# Side-chain replacements in a minibinder for a cold shock protein

An isoleucine on one of the target's strands offers a hydrophobic foothold among charged neighbours. The target is a cold shock protein from Rubellimicrobium, and an 85-residue minibinder meets it mainly through helices 1 and 3.

Target sequence: MAQKVVCYVIESLDNGPAFAVRQDNDQQVYIPKAQAEELNLVEFDEVEAIIVANTIQPDKTPWFAIKTRRLAGAT

Starting binder: NYISEEEFERDFERAAEIVVVLESAREKGLLKDPQKVLELLMENGVDLSDLTEKEAKEIVAAAIQIGLSEKNAAIVLEELIKANQ

In silico complex, binder last:
């Protein structure tokens, strides 16, 4: 099942993915490298993401972002 | 890199339809057949004719998370890109 959620970025790796937390339940969302780089995501950025269940390490990062947009606010 | 709320809502609606179709295909054991996956998406009203390459990759990423193999994902991606040239 796909969901649309608002998240805050908690980590953005150099040349790597970003990780965010859902505002509604604090669960982690994996944001693939291509999206993180395209959006120039940094810690504390507010984003909206379309998420599906993450099949790789669901206990740590239960959600996978298939598409992300930056919300207004940070640079 | 700005996407409006309205555009994102339409993207979400399409993604939700795709995920429903893919989850149904998984339950029926059809994810092993990438051509059937494409056929099911079209038969269930998912519009694949105006996809950008980026949108095609988003579809394939969702399919991998649902259970499409990397090999079959590459086939689906190639067909989606070809269909939208």
């Amino acid at each position: 099942m796909a969901q649309k959620v608002v998240c805050y970025v908690i980590e953005s790796l150099d040349n790597g993915p970003a990780f965010a937390v859902r505002q509604d339940n604090d669960q982690q969302v994996y944001i693939p490298k291509a999206q993180a780089e395209e959006l120039n995501l940094v810690e504390f950025d507010e984003v909206e993401a379309i998420i599906v269940a993450n099949t790789i390490q669901p206990d740590k990062t239960p959600w996978f972002a298939i598409k992300t947009r930056r919300l207004a606010g940070a640079t | 890199n700005y996407i409006s709320e309205e555009e994102f809502e339409r993207d979400f609606e399409r993604a939700a339809e795709i995920v429903v179709v893919l989850e149904s295909a998984r339950e029926k054991g059809l994810l092993k057949d990438p051509q059937k996956v494409l056929e099911l998406l079209m038969e269930n009203g998912v519009d694949l004719s105006d996809l950008t390459e980026k949108e095609a990759k988003e579809i394939v990423a969702a399919a991998i998370q649902i259970g499409l193999s990397e090999k079959n994902a590459a086939i689906v991606l190639e067909e989606l890109i070809k269909a939208n040239q």

All structures and binding outcomes here are computed, with no experiment behind them. Each variant is built on, and compared with, the best design so far, called the baseline.

## F8L/A62E

Q: Binder Phe8 lies against target Lys4, Glu48 to Ile50, and Lys67 to Arg69, while binder Ala62 touches target Ile66. Is F8L/A62E worth synthesizing for tighter binding?

A: No, it is predicted to bind far worse. No reliable complex emerges. Losing the broad ring or placing a charge against Ile66 could each be responsible.

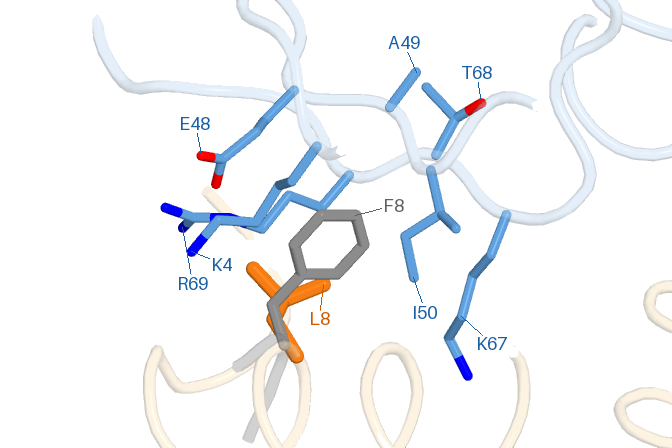
F8L is overlaid on the earlier pose near target Lys4, Ile50 and Arg69, with the old side chain gray, the new one orange and target residues blue. Dashes in these pictures mark polar contacts in a single prediction; some don't hold up in repeat predictions, and the text doesn't count them.

## E5P/E55Q

Q: Binder Glu5 grazes target Arg69, and binder Glu55 has no lasting target contact. Does E5P/E55Q bind more tightly or more loosely than the baseline?

A: More tightly, by prediction, and both replacements are carried forward. Pro5 still grazes Arg69, Gln55 makes no lasting contact, and binder Ile3 loses its backbone hydrogen bond to Arg69. These contacts do not explain the gain.

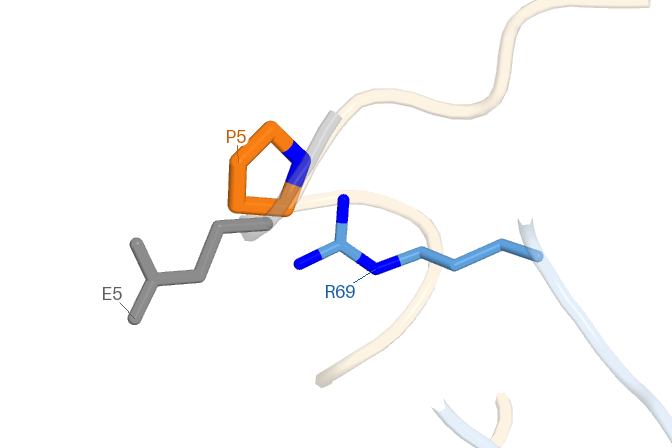
E5P is shown beside target Arg69.

## N1R/F8V

Q: Binder Asn1 brushes target Glu38 and Leu39, and binder Phe8 covers the patch around target Ile50. Does N1R/F8V enhance binding?

A: No, it reduces predicted binding. Neither new residue keeps a steady contact, and the binder shifts: its Glu9 trades target Lys4 for Arg69, and its Phe12 moves toward target Glu48 and Ala49. Valine may be too short to fill in for the ring, though Arg1 could contribute.

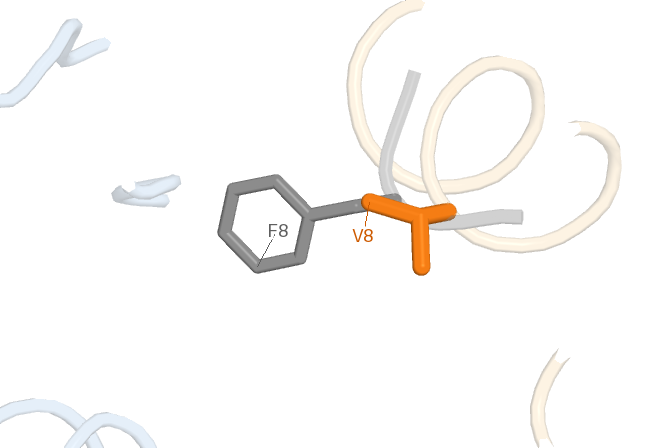
F8V is shown with the old binder overlaid on the new pose and no target residue close enough to draw.

## F8I/F12H

Q: Binder Phe8 and Phe12 share target Lys4 and Ile50, and Phe12 also reaches target Ala2 and Gln3. What impact does F8I/F12H have?

A: Predicted binding strength decreases sharply. No dependable pose is found. Together the replacements shrink the hydrophobic surface facing Ile50, a plausible cause.

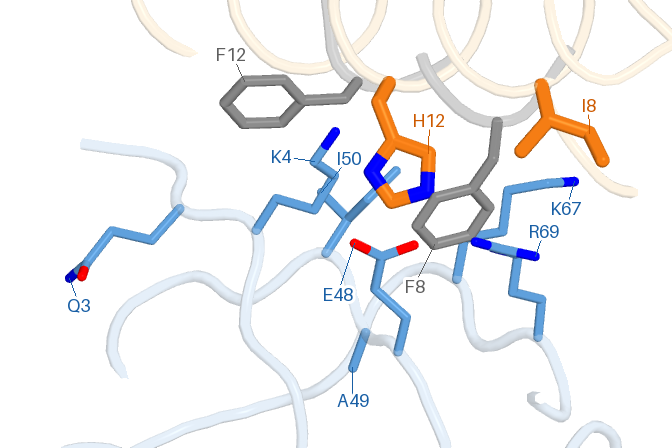
F8I/F12H is overlaid on the earlier pose near target Lys4, Ile50 and Lys67.

## Q65L

Q: Binder Gln65 rests on target Val52 and Phe64 and hydrogen-bonds to the backbone of target Thr55. How does Q65L change predicted affinity?

A: It falls steeply. Leu65 keeps both hydrophobic neighbours, adds target Ile56, and bonds to Thr55 through its own backbone. Its side chain cannot hydrogen-bond, however, and the extra packing apparently does not make up for the amide.

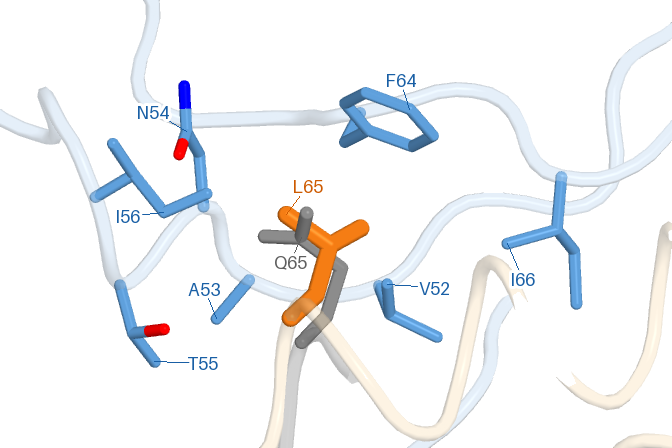
Q65L is shown among target Val52, Thr55, Ile56 and Phe64.

## I3V/E9S

Q: Binder Ile3 leans on target Arg69, and binder Glu9 forms a salt bridge with target Lys4. Good or bad for binding: I3V/E9S?

A: Very bad, in the prediction. The binder finds no credible placement. Serine cannot form the salt bridge and valine offers less packing surface, so either may matter.

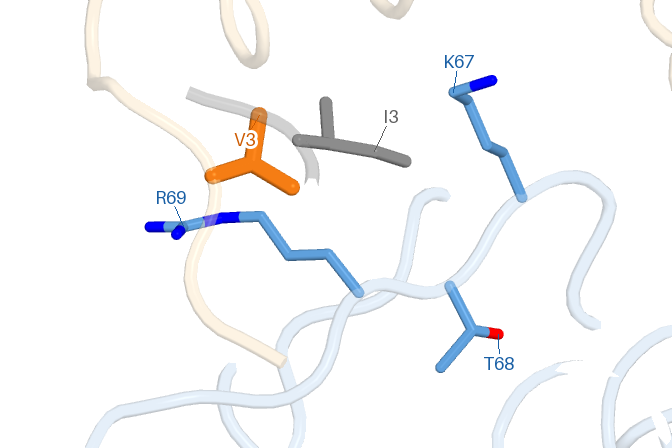
I3V is overlaid on the earlier pose near target Lys67, Thr68 and Arg69.

## N1D/F12W

Q: Binder Asn1 lightly touches target Glu38 and Leu39, while binder Phe12 sits against target Ala2, Gln3, Lys4 and Ile50. Is N1D/F12W worth making?

A: No, it is expected to bind much worse. Trp12 keeps the same partners and Asp1 has no steady ones. The larger ring may fit poorly, or Glu38 may repel the aspartate; the contacts do not settle it.

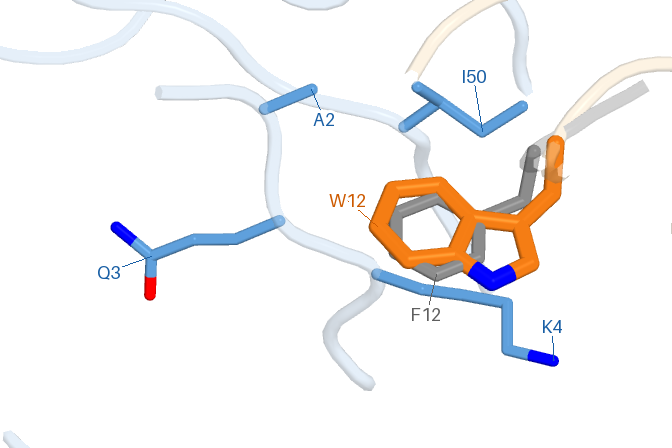
F12W is shown against target Ala2, Gln3, Lys4 and Ile50.

## A15I

Q: Binder Ala15 only just reaches target Ala2, Ile50 and Ile66. Does A15I tighten or loosen binding?

A: It tightens predicted binding and joins the baseline. Ile15 packs against both target isoleucines, probably filling hydrophobic space that alanine's methyl group leaves empty.

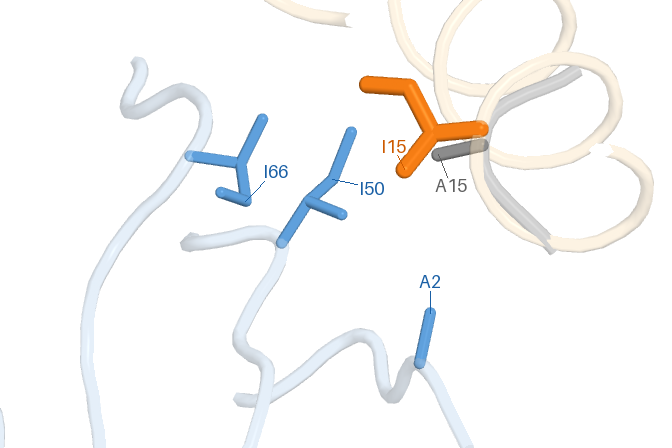
A15I is shown with target Ala2, Ile50 and Ile66.

## F12Y

Q: Binder Phe12 contacts target Ala2, Gln3, Lys4 and Ile50. Does F12Y enhance binding?

A: No, predicted binding is essentially unaltered, so Phe12 stays. Tyr12 has the same partners, and binder Pro5 now packs against target Arg69. The shared six-membered ring seems to do the work.

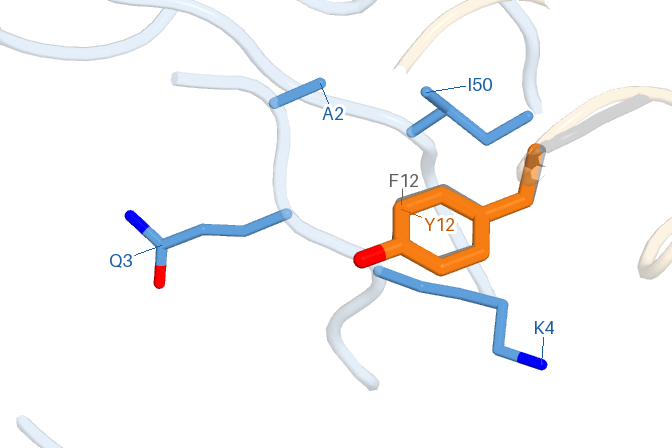
F12Y is shown against target Ala2, Gln3, Lys4 and Ile50.

## E9D/F12Y

Q: Binder Glu9 pairs with target Lys4, which binder Phe12 also touches along with target Ala2, Gln3 and Ile50. What impact does E9D/F12Y have?

A: Predicted binding strength is about the same, and the baseline stands. Asp9 keeps the salt bridge and Tyr12 the packing, as suits two conservative replacements.

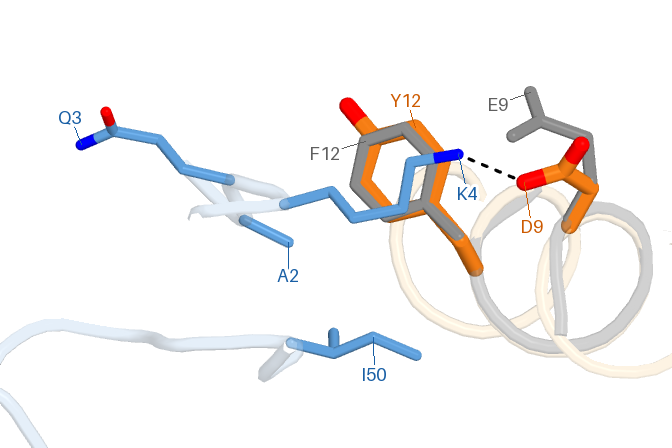
E9D/F12Y is shown with target Ala2, Gln3, Lys4 and Ile50.

## E9D/I64N

Q: Binder Glu9 bridges to target Lys4, while binder Ile64 has no persistent target contact. How does E9D/I64N change predicted affinity?

A: It drops greatly. The binder shifts, Asp9 pairs with target Arg69 instead, and binder Phe8 leaves target Lys4 and Glu48 and picks up Leu39. Since Asp9 is tolerated alongside Tyr12, suspicion falls on Asn64. It stays off the target but may unsettle the binder's own packing.

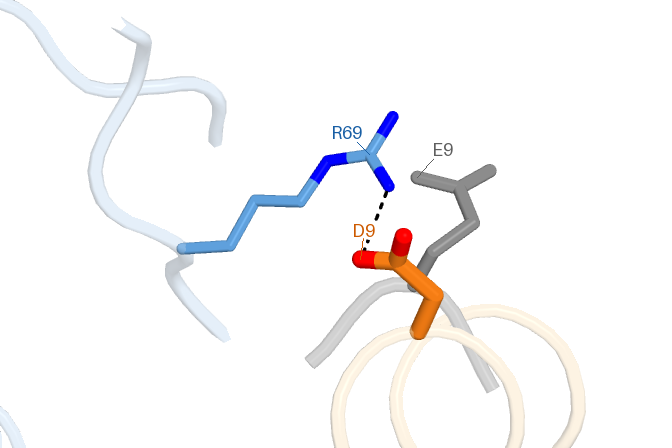
E9D is shown near target Arg69, with the old binder overlaid on the new pose.

## E9D

Q: Binder Glu9 supplies the negative charge opposite target Lys4. Good or bad for binding: E9D alone?

A: Neither, by prediction, so Glu9 remains. The shorter acid still reaches Lys4, and binder Pro5 packs against target Arg69. This further implicates I64N in the previous variant's loss.

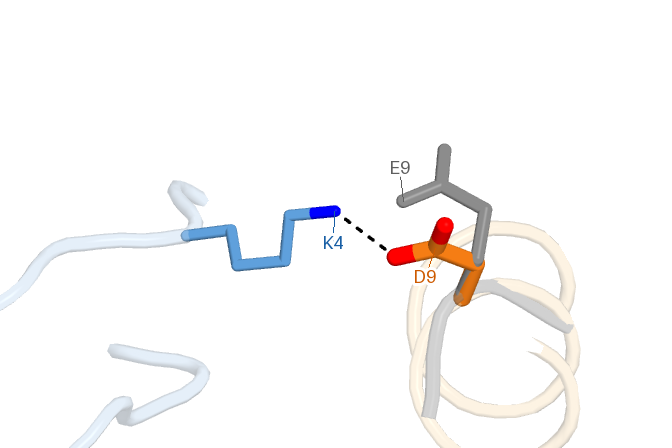
E9D is shown beside target Lys4.

## Q65W

Q: Binder Gln65 combines packing against target Val52 and Phe64 with a hydrogen bond to target Thr55. Is Q65W worth synthesizing?

A: No, modelled binding is far weaker. Trp65 touches target Val52, Ile56 and Phe64 but has no bond to Thr55. As with leucine, added hydrophobic contact seems a poor trade for the amide.

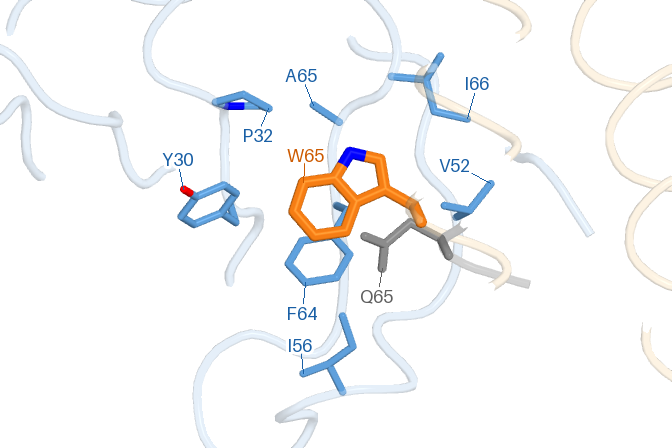
Q65W is shown among target Val52, Ile56, Phe64 and Ile66.

## V19L

Q: Binder Val19 nestles against target Met1 and Ala2. Does V19L bind more tightly or more loosely?

A: Much more loosely, in the prediction. Leu19 keeps Ala2 but loses Met1. Its longer shape may suit the target's N-terminus less well than compact valine does.

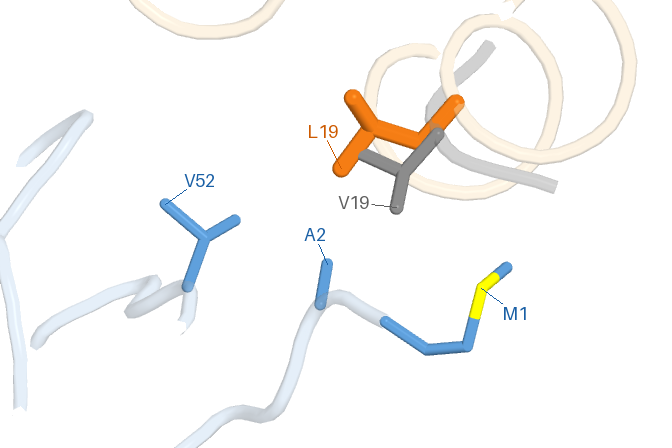
V19L is shown with target Met1, Ala2 and Val52.

## K54E

Q: Binder Lys54 forms a salt bridge with target Glu38. Does K54E enhance binding?

A: No, computed binding hardly changes, and Lys54 is retained. Glu54 gives up the bridge and only grazes target Lys67, suggesting that this charge pair contributes little overall.

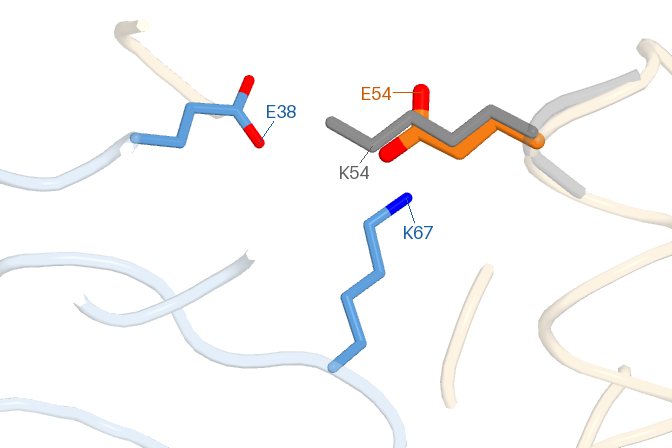
K54E is shown with target Glu38 and Lys67.

## A61M

Q: In the baseline, binder Ala61 makes only glancing contact with target Ile66. What impact does A61M have?

A: Predicted binding strength is largely unaffected, so Ala61 stays. Met61 packs against target Phe64 and Ile66. The cost of ordering a flexible side chain may offset that contact.

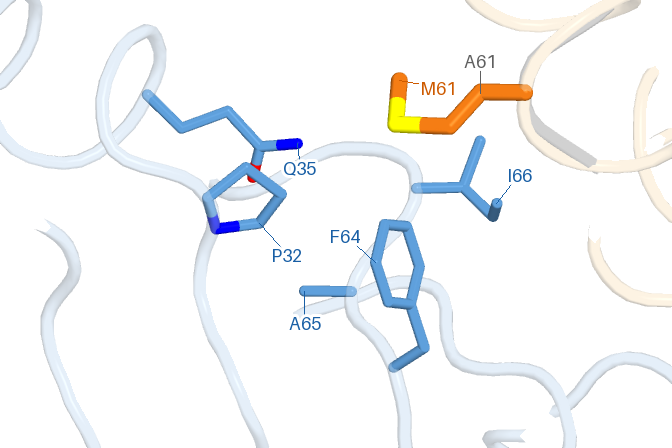
A61M is shown near target Pro32, Phe64 and Ile66.

## P5A/I15L

Q: Binder Pro5 skims target Arg69, and binder Ile15 presses on target Ile50 and Ile66. How does P5A/I15L change predicted affinity?

A: It holds about steady, and the baseline is kept. Ala5 and Leu15 preserve these contacts. Leucine appears to fill the same space as isoleucine, and proline does not seem essential.

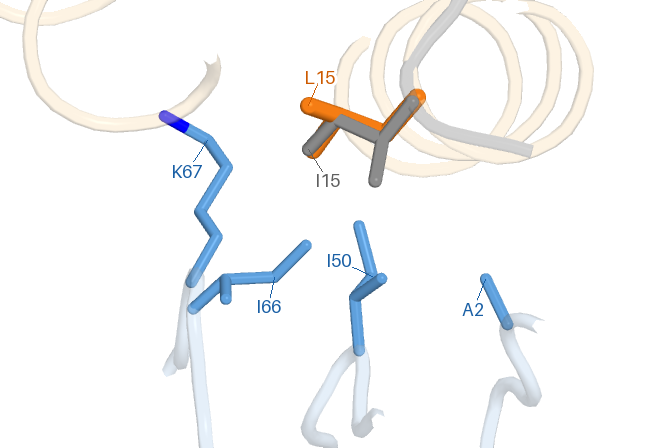
I15L is shown with target Ala2, Ile50, Ile66 and Lys67.

## The resulting binder

The best design carries E5P/A15I/E55Q. It has a confidently modelled interface and is predicted to bind far better than the starting binder.

Final sequence: NYISPEEFERDFERIAEIVVVLESAREKGLLKDPQKVLELLMENGVDLSDLTEKQAKEIVAAAIQIGLSEKNAAIVLEELIKANQ

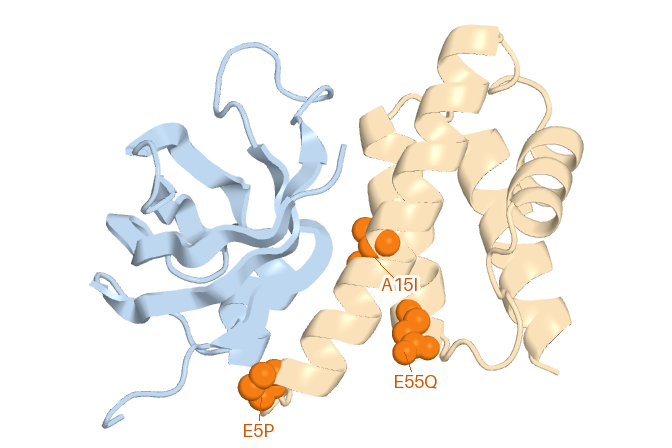
The final complex shows the target in pale blue, the binder in pale orange and the side chains that differ from the start as orange spheres.

## What this target wants

The predictions favor hydrophobic cover over target Ile50 and Ile66. That means phenylalanine at binder position 8, phenylalanine or tyrosine at 12, and isoleucine or leucine at 15. Every variant lacking Phe8 fares worse, though each carries a second replacement.

Around that core, they favor compact Val19 against target Met1 and Ala2, Gln65 bonding to the backbone of target Thr55, and either acid at position 9 facing target Lys4. Binder Asp11 and Glu58 also pair with target Lys67, but neither is tested. Positions 54 and 61 each tolerate a very different side chain.

The predictions argue against leucine at 19, leucine or tryptophan at 65 and, less directly, asparagine at binder position 64. Extra contact alone is not enough: of the enlargements tried, only the one filling the space beside the two target isoleucines improves predicted binding.